# Redesigning a Two-Helix Interface on the Acb2/Tad1 Hairpin Domain Protein

The target is the Acb2/Tad1 hairpin domain-containing protein from Bacteria.

Target sequence: MSERKTEGSVCCESRPETEGEYRVGVSFNPGGNADVDLIKRMAANLIDAVGAAGKDHRCTAIAQTAFEEGAMWAVKSVTKPKRH

Starting minibinder sequence: MSEELRRLVERFRRVMRDPSSTVREALNLMEEAKNAVHRSSKSDIREFIRALEGLIREAKARGDKSSEAVKKILVLENLVLAAATELARREKQ

Every structure and every effect on binding described here is a computed prediction; nothing was measured.

## Around C11 and the R15 loop

The first round makes three swaps: R39Q, K71F and L81S. On helix 2 of the binder, the side chain of R39 hydrogen-bonds to the backbone of target C11 and rests against that residue. On helix 4, K71 forms a salt bridge with target D35 and lies against L38, while L81 packs on N45 and A49. What is modeled here is all three swaps at once, and they appear to impair binding to the target, so the starting design remains the working design. Q39 finds no lasting partner, and F71 and S81 keep only marginal contact. A likely reason is lost charge pairing at 71 and lost greasy surface at 81, though the round can't divide the blame.

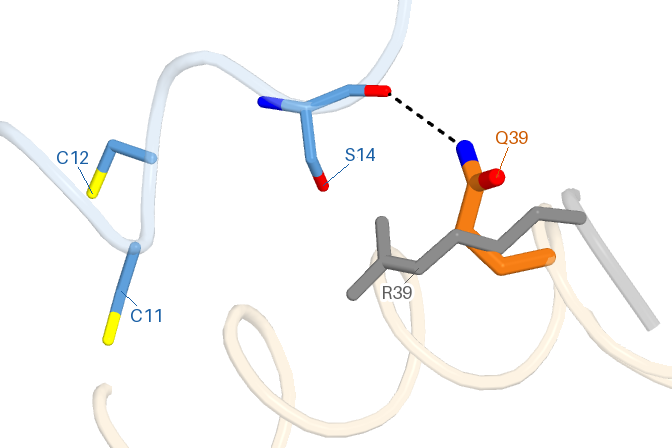
Close-up of R39Q near target residues C11, C12 and S14, with the old side chain in gray, the new one in orange and the target in blue. In every panel, a dashed line is a polar contact in that particular model; some don't hold up in repeat predictions, and the text doesn't count them.

The next round combines L27I, R39H and K92Y. The binder's L27 sits mid-helix against target A34 and L38. R39 is the residue that reaches C11, and K92, near the end of helix 4, hydrogen-bonds through its side chain to the backbone of G51 and A52. What the trio is predicted to do to binding is weaken it, and the working design stands. I27 still covers A34 and L38, but H39 only grazes R4 and E13, and Y92 only grazes A52. The loss of the lysine's hydrogen bonds may contribute, but the swaps aren't separated.

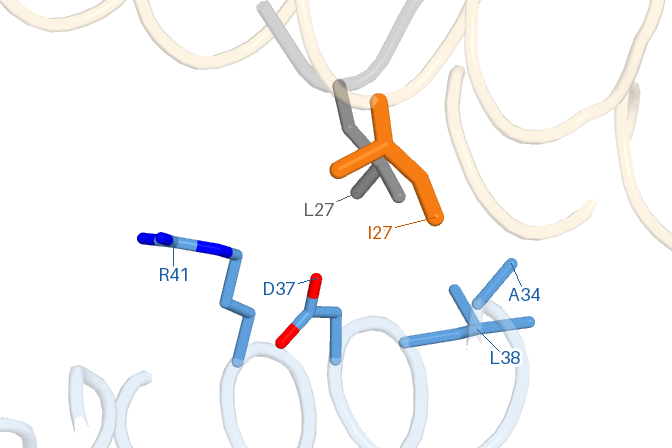
Close-up of L27I beside target residues A34, D37, L38 and R41.

Now a single swap, N35D. The binder's N35 lies against target S14, and its side chain hydrogen-bonds to the backbone of R15. The N35D variant's affinity is estimated to be close to that of the working design, which is kept. D35 gives up both of those contacts and forms a salt bridge with R15 instead. Probably one polar interaction has simply been traded for another.

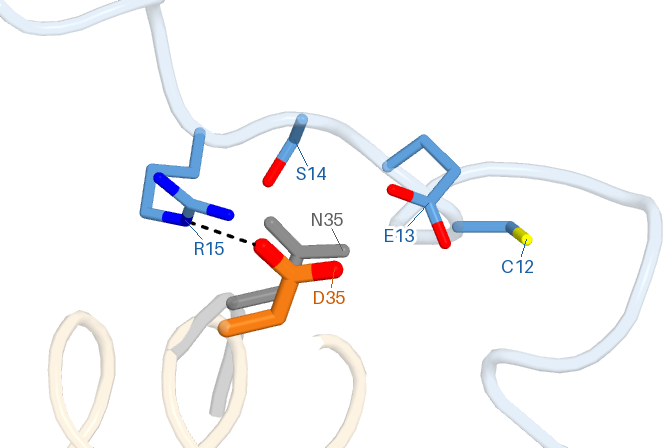
Close-up of N35D beside target residues C12, E13, S14 and R15.

R39H returns, this time alone, again replacing the arginine that bonds to the backbone of target C11. What is modeled is this one swap, and it appears to leave binding essentially unaffected; the working design doesn't change. H39 merely brushes C12. The arginine's contact with C11 therefore seems to be worth little, which suggests that the earlier trio's weakness came mainly from L27I, K92Y or the combination.

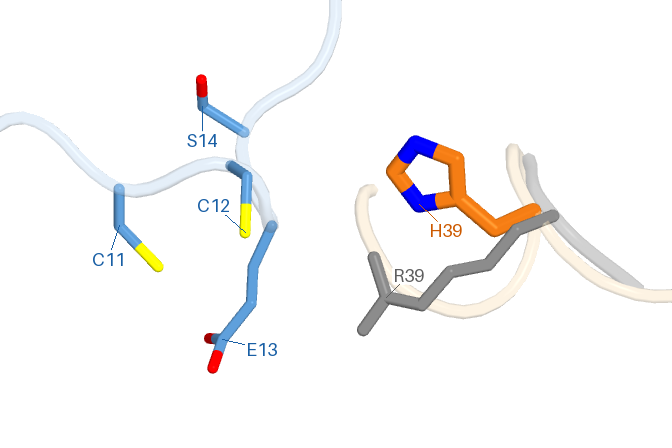
Close-up of R39H beside target residues C11, C12, E13 and S14.

One position back is H38, whose ring rests on target R15. The swap is H38Y, one aromatic side chain for a larger one. What it is predicted to do to binding is leave it about as it was, and H38 stays. Y38 covers R15 and also reaches P16. Since both residues offer a flat ring to the same loop, the similar result is unsurprising.

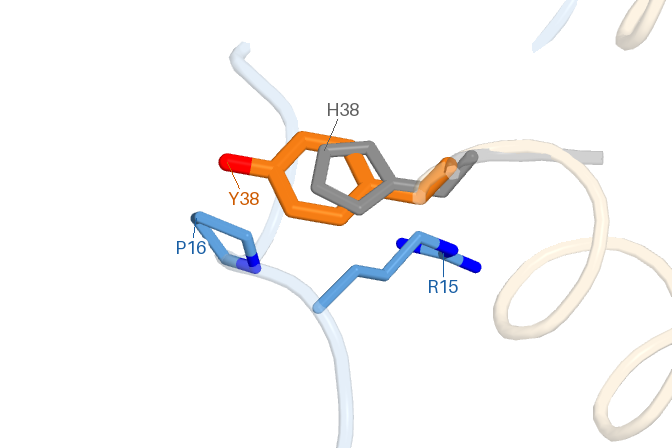
Close-up of H38Y beside target residues R15 and P16.

## Helix 2 against A34 and D37

This round brings R24A, V75A and N78K. R24 is the busiest residue at its end of helix 2: its side chain hydrogen-bonds to the backbone of target G32, packs on A34 and forms a salt bridge with D37. V75 makes only slight contact with L38. N78 packs on M42 and N45 and hydrogen-bonds to N45 through both its side chain and its backbone. The triple variant's affinity is estimated to be far lower than that of the working design, so none of the swaps is kept. The model gives no reliable placement for the variant, so its contacts can't be read. Alanine can't replace the arginine's charge opposite D37, a plausible part of the loss, but N78K may matter as much.

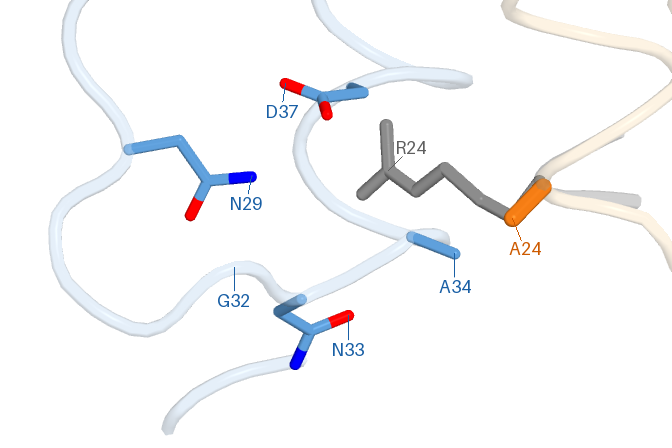
R24A laid onto the earlier design's pose, near target residues N29, G32, N33, A34 and D37.

R39N tests the C11 contact once more, with a short polar side chain in place of the arginine. What is modeled is R39N alone, and it appears to leave binding much as it was; R39 is retained. N39 just touches E13, and L81 no longer packs on A49. As with histidine, losing the bond to C11 costs little, probably because this position lies at the margin of the interface.

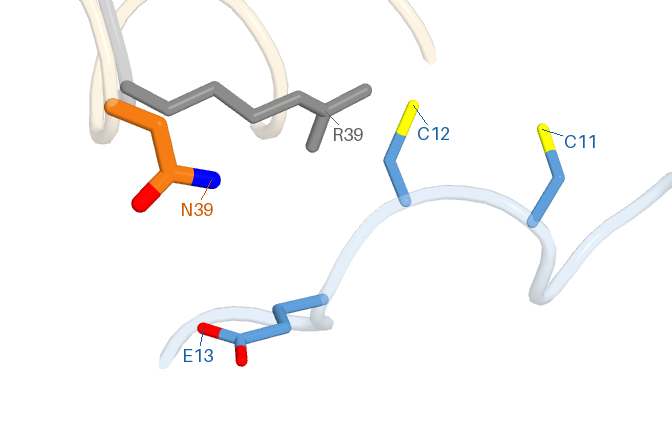
Close-up of R39N beside target residues C11, C12 and E13.

L27R puts a long, charged side chain where leucine packs against target A34 and L38. What this swap is predicted to do to binding is weaken it severely, and L27 stays. No trustworthy pose emerges, so there are no new contacts to interpret. The likely reason is that a positive charge fits poorly against a greasy surface, with target R41 also close by.

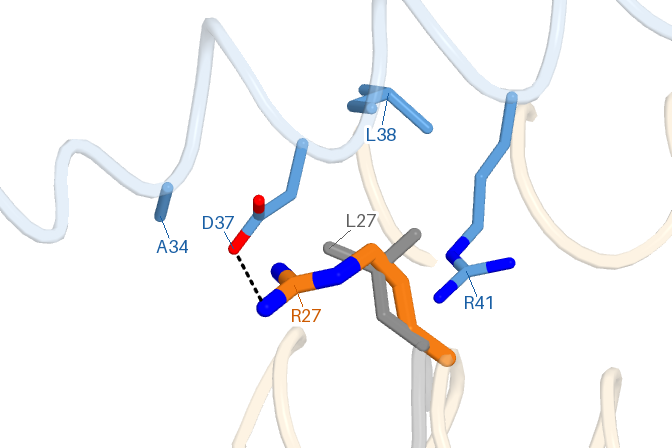
Close-up of L27R beside target residues A34, D37, L38 and R41.

Three swaps follow: E31R, L81F and K92Q. The binder's E31 forms salt bridges with target R15 and R41, although it also sits near the like-charged E21. L81 packs on N45 and A49, and K92 bonds to the backbone of G51 and A52. The combined variant's affinity is estimated to be lower than that of the working design, which carries on unchanged. Its placement is too uncertain to yield contacts. Reversing the charge at 31, facing two target arginines, is a reasonable suspect, but not an isolated one.

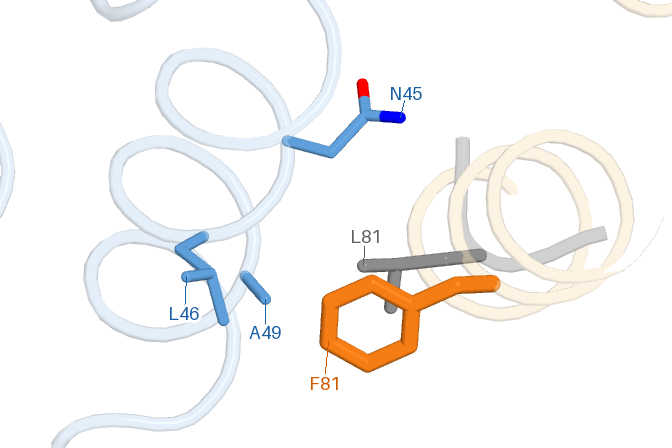
Close-up of L81F beside target residues N45, L46 and A49.

## The charged patch of R15, E21 and R41

Next come K34D, N35D and N78S. The binder's K34 pairs with target E21 but sits close to two like charges, R15 and R41. N35 bonds to the backbone of R15, and N78 packs on M42 and N45 while hydrogen-bonding to N45. What is modeled is the three swaps together, and they appear to enhance binding to the target. All three are carried forward into a new working design.

D34 now forms salt bridges with R15 and R41, at the price of sitting near E21. D35 keeps the backbone bond and adds a salt bridge with R15. S78 keeps its hydrogen bonds to N45 but not the packing. Nearby, L27 now packs on D37, and L74 on L38 and M42, while E31 lets go of R15. Negative charge facing two arginines probably helps. N35D alone changed little in the starting design, so the gain more likely involves K34D, N78S or the combination.

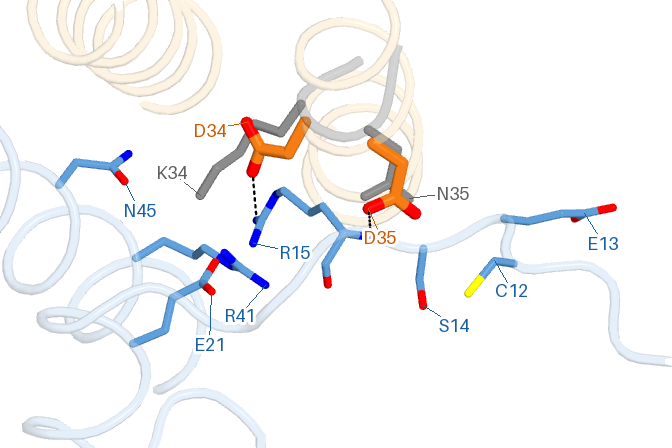
Close-up of K34D and N35D beside target residues C12, E13, S14, R15, E21, R41 and N45.

From this new base, the swaps are L27A, E31V and L74Q. L27 now packs on target A34 and D37, E31 holds a salt bridge with R41, and L74 on helix 4 covers L38 and M42. What the trio is predicted to do to binding is weaken it drastically, so all three originals stay. The pose can't be trusted, and no contacts are available. Together the swaps remove greasy bulk from both helices and a negative charge near R41, any of which could matter.

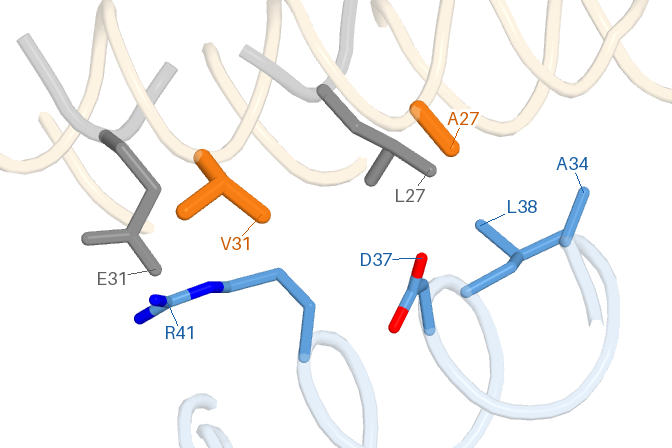
Close-up of L27A and E31V beside target residues A34, D37, L38 and R41.

## Helix 2 and helix 4 around the target's L38

V23L enlarges a binder residue that only skims target A34. The variant's affinity is estimated to be close to that of the working design, and V23 is kept. L23 does pack on A34, while D35 loses its hydrogen bond to the backbone of R15. The extra greasy contact may be offset by that loss.

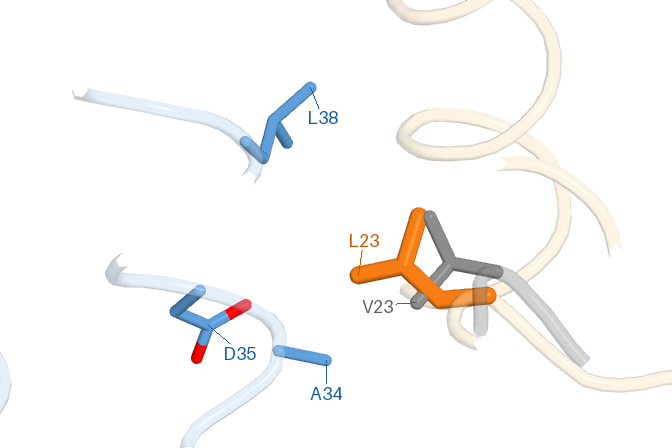
Close-up of V23L beside target residues A34, D35 and L38.

R24L, L27V and L74R come together. R24 bonds to the backbone of target G32 and pairs with D37, L27 packs on A34 and D37, and L74 lies against L38 and M42. What is modeled is the three combined, and they appear to impair binding badly; the working design is untouched. No dependable pose supports a contact-by-contact reading. Leucine can't pair with D37, and arginine suits a greasy patch poorly, so both ends of the interface may suffer.

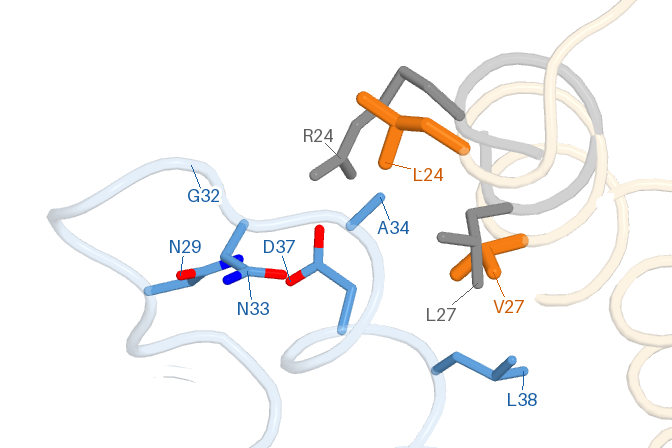
Close-up of R24L and L27V beside target residues N29, G32, N33, A34, D37 and L38.

The next set looks conservative: D35E, L74I and L81F. D35 touches S14, bonds to the backbone of R15 and forms a salt bridge with R15. L74 covers L38 and M42, and L81 packs on N45, L46 and A49. What these swaps are predicted to do to binding is weaken it greatly, and none is adopted. E35 keeps its backbone bond but not the salt bridge, I74 holds its contacts, and F81 no longer packs on L46. Elsewhere, E31 loses its pairing with R41. Changed side-chain size and shape may be to blame, but the contacts alone don't account for so large a drop.

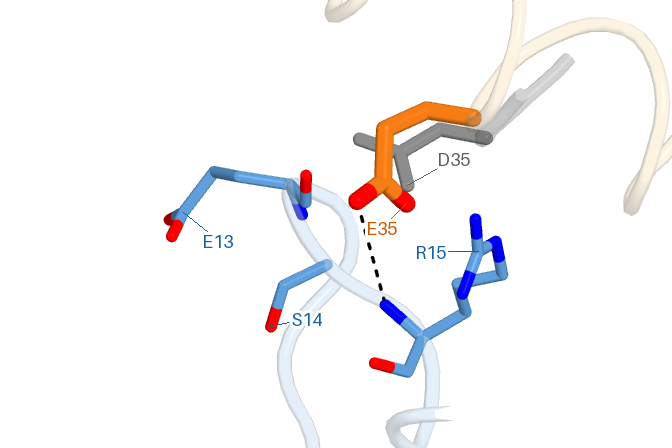
Close-up of D35E beside target residues E13, S14 and R15.

## Beside R41

M30 lies along target R41, and M30L exchanges one greasy side chain for another. The variant's affinity is estimated to be close to that of the working design, so methionine remains. L30 rests on R41 just as before, which fits a swap of like for like.

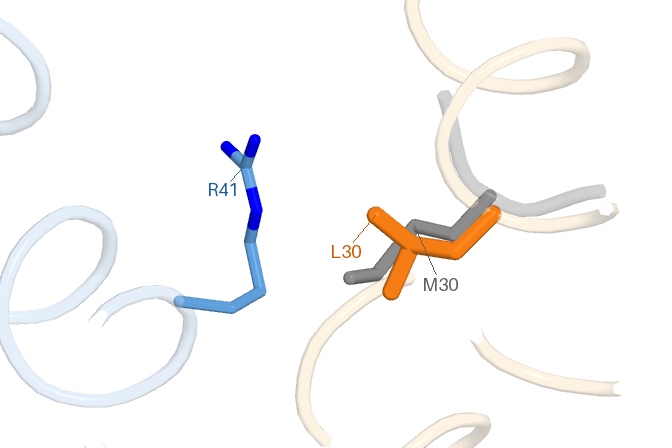
Close-up of M30L beside target residue R41.

At the same position, M30N substitutes a shorter, polar side chain for the methionine on R41. What is modeled is this swap alone, and it appears to enhance binding. It is carried forward, making a new working design. The contacts don't explain the gain: N30 hardly meets R41, E31 loses its salt bridge there, and L74 stops packing on L38. Perhaps a polar side chain is simply more at ease than a greasy one beside a charged arginine.

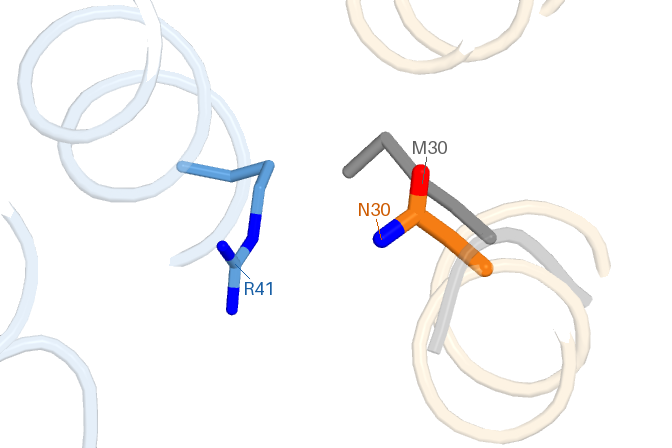
Close-up of M30N beside target residue R41.

The following round joins D34S, R39L and L81K. D34 pairs with target R15 and R41, R39 skims C11 and E13, and L81 packs on N45, L46 and A49. What the three are predicted to do to binding is weaken it heavily, and they are dropped. S34 still touches R15 but has no charge to offer, while L39 and K81 hold nothing steadily. E31 regains salt bridges with R15 and R41, evidently not enough to compensate. Lost charge at 34 and lost greasy contact at 81 are both plausible causes.

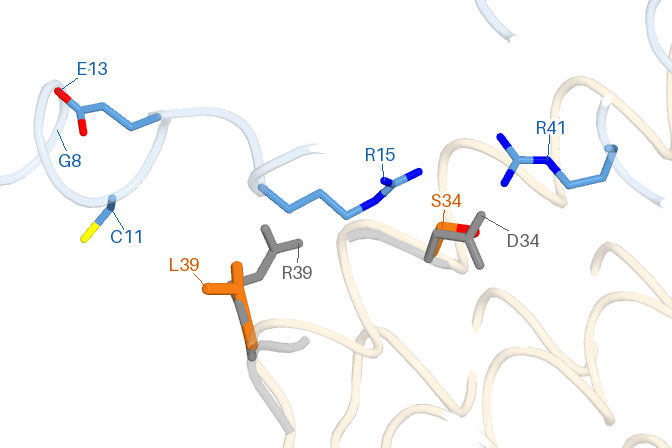
Close-up of D34S and R39L beside target residues G8, C11, E13, R15 and R41.

## From A34 to the rim at P16

L27F places a bulky aromatic ring where leucine packs on target A34 and D37. The variant's affinity is estimated to be far lower than that of the working design, and L27 stays. F27 leans on D37 and R41 but no longer on A34. E31 recovers its salt bridge with R41, while L81 loses L46. The ring is probably too large for this spot.

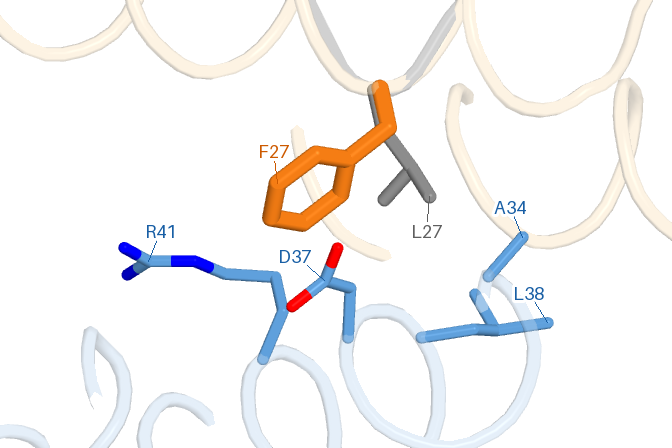
Close-up of L27F beside target residues A34, D37, L38 and R41.

H38A, R39W and K71M form the next round. H38 covers target R15 and P16, R39 skims C11 and E13, and K71 pairs with D35 while packing on L38. What is modeled is the full trio, and it appears to impair binding severely; the working design survives intact. A38 loses P16, W39 only grazes E13, and M71 keeps L38 but can't pair with D35. That missing charge is a likely contributor, though not a proven one.

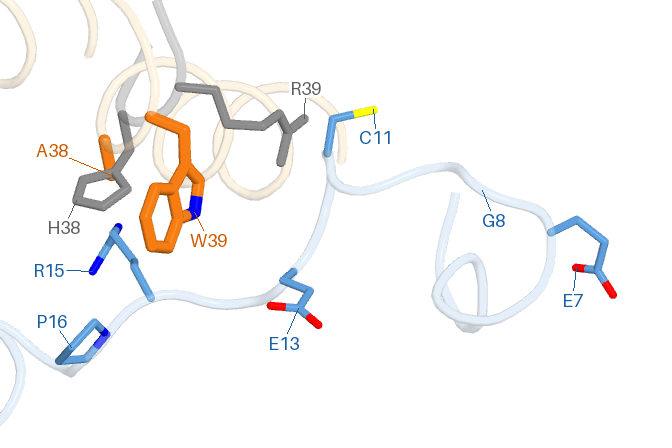
Close-up of H38A and R39W beside target residues E7, G8, C11, E13, R15 and P16.

## The complete interface

The best design overall is the starting binder with K34D, N35D, N78S and M30N. Its binding is predicted to be far stronger than the starting design's, and its modeled interface is confident.

Final binder sequence: MSEELRRLVERFRRVMRDPSSTVREALNLNEEADDAVHRSSKSDIREFIRALEGLIREAKARGDKSSEAVKKILVLESLVLAAATELARREKQ

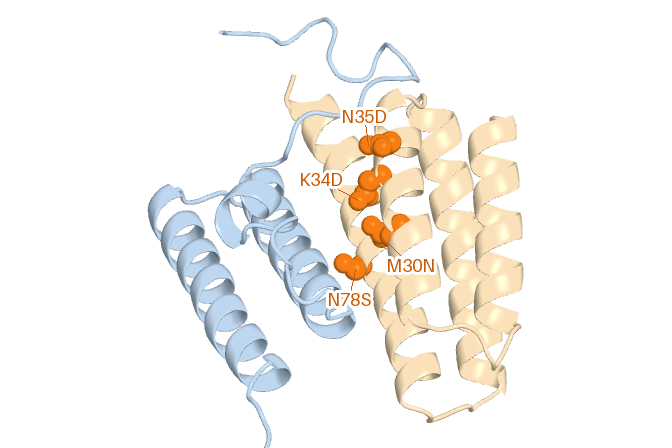
The whole final complex, with the target in pale blue, the binder in pale orange and the side chains that differ from the start as orange spheres.

## What this target wants from a binder

The predictions favor leucine at position 27, against target A34 and D37. Arginine and phenylalanine each fail badly there alone, and sets containing isoleucine, valine or alanine also lose. On helix 4, leucines at 74 and 81 suit the surface around M42, N45, L46 and A49; every set that changes them does worse, though neither was tested alone.

Charge should complement the target. The predictions favor acids at 34 and 35, facing R15 and R41, with the credit for 34 shared among swaps made together. They also favor keeping R24 opposite D37 and K71 opposite D35, since sets that remove either charge lose. K92 and E31 look worth keeping on similarly shared evidence.

Serine at 78 accompanies a gain and keeps the bonds to N45, while lysine there appears only in a failing set. Asparagine at 30 is the clearest single improvement, even though its contacts don't say why.

Other positions are forgiving: 39 accepts histidine or asparagine, 38 accepts tyrosine, and 23 accepts leucine. The predictions advise against placing charge or excess bulk at 27, and against giving up charges that face an opposite charge on the target.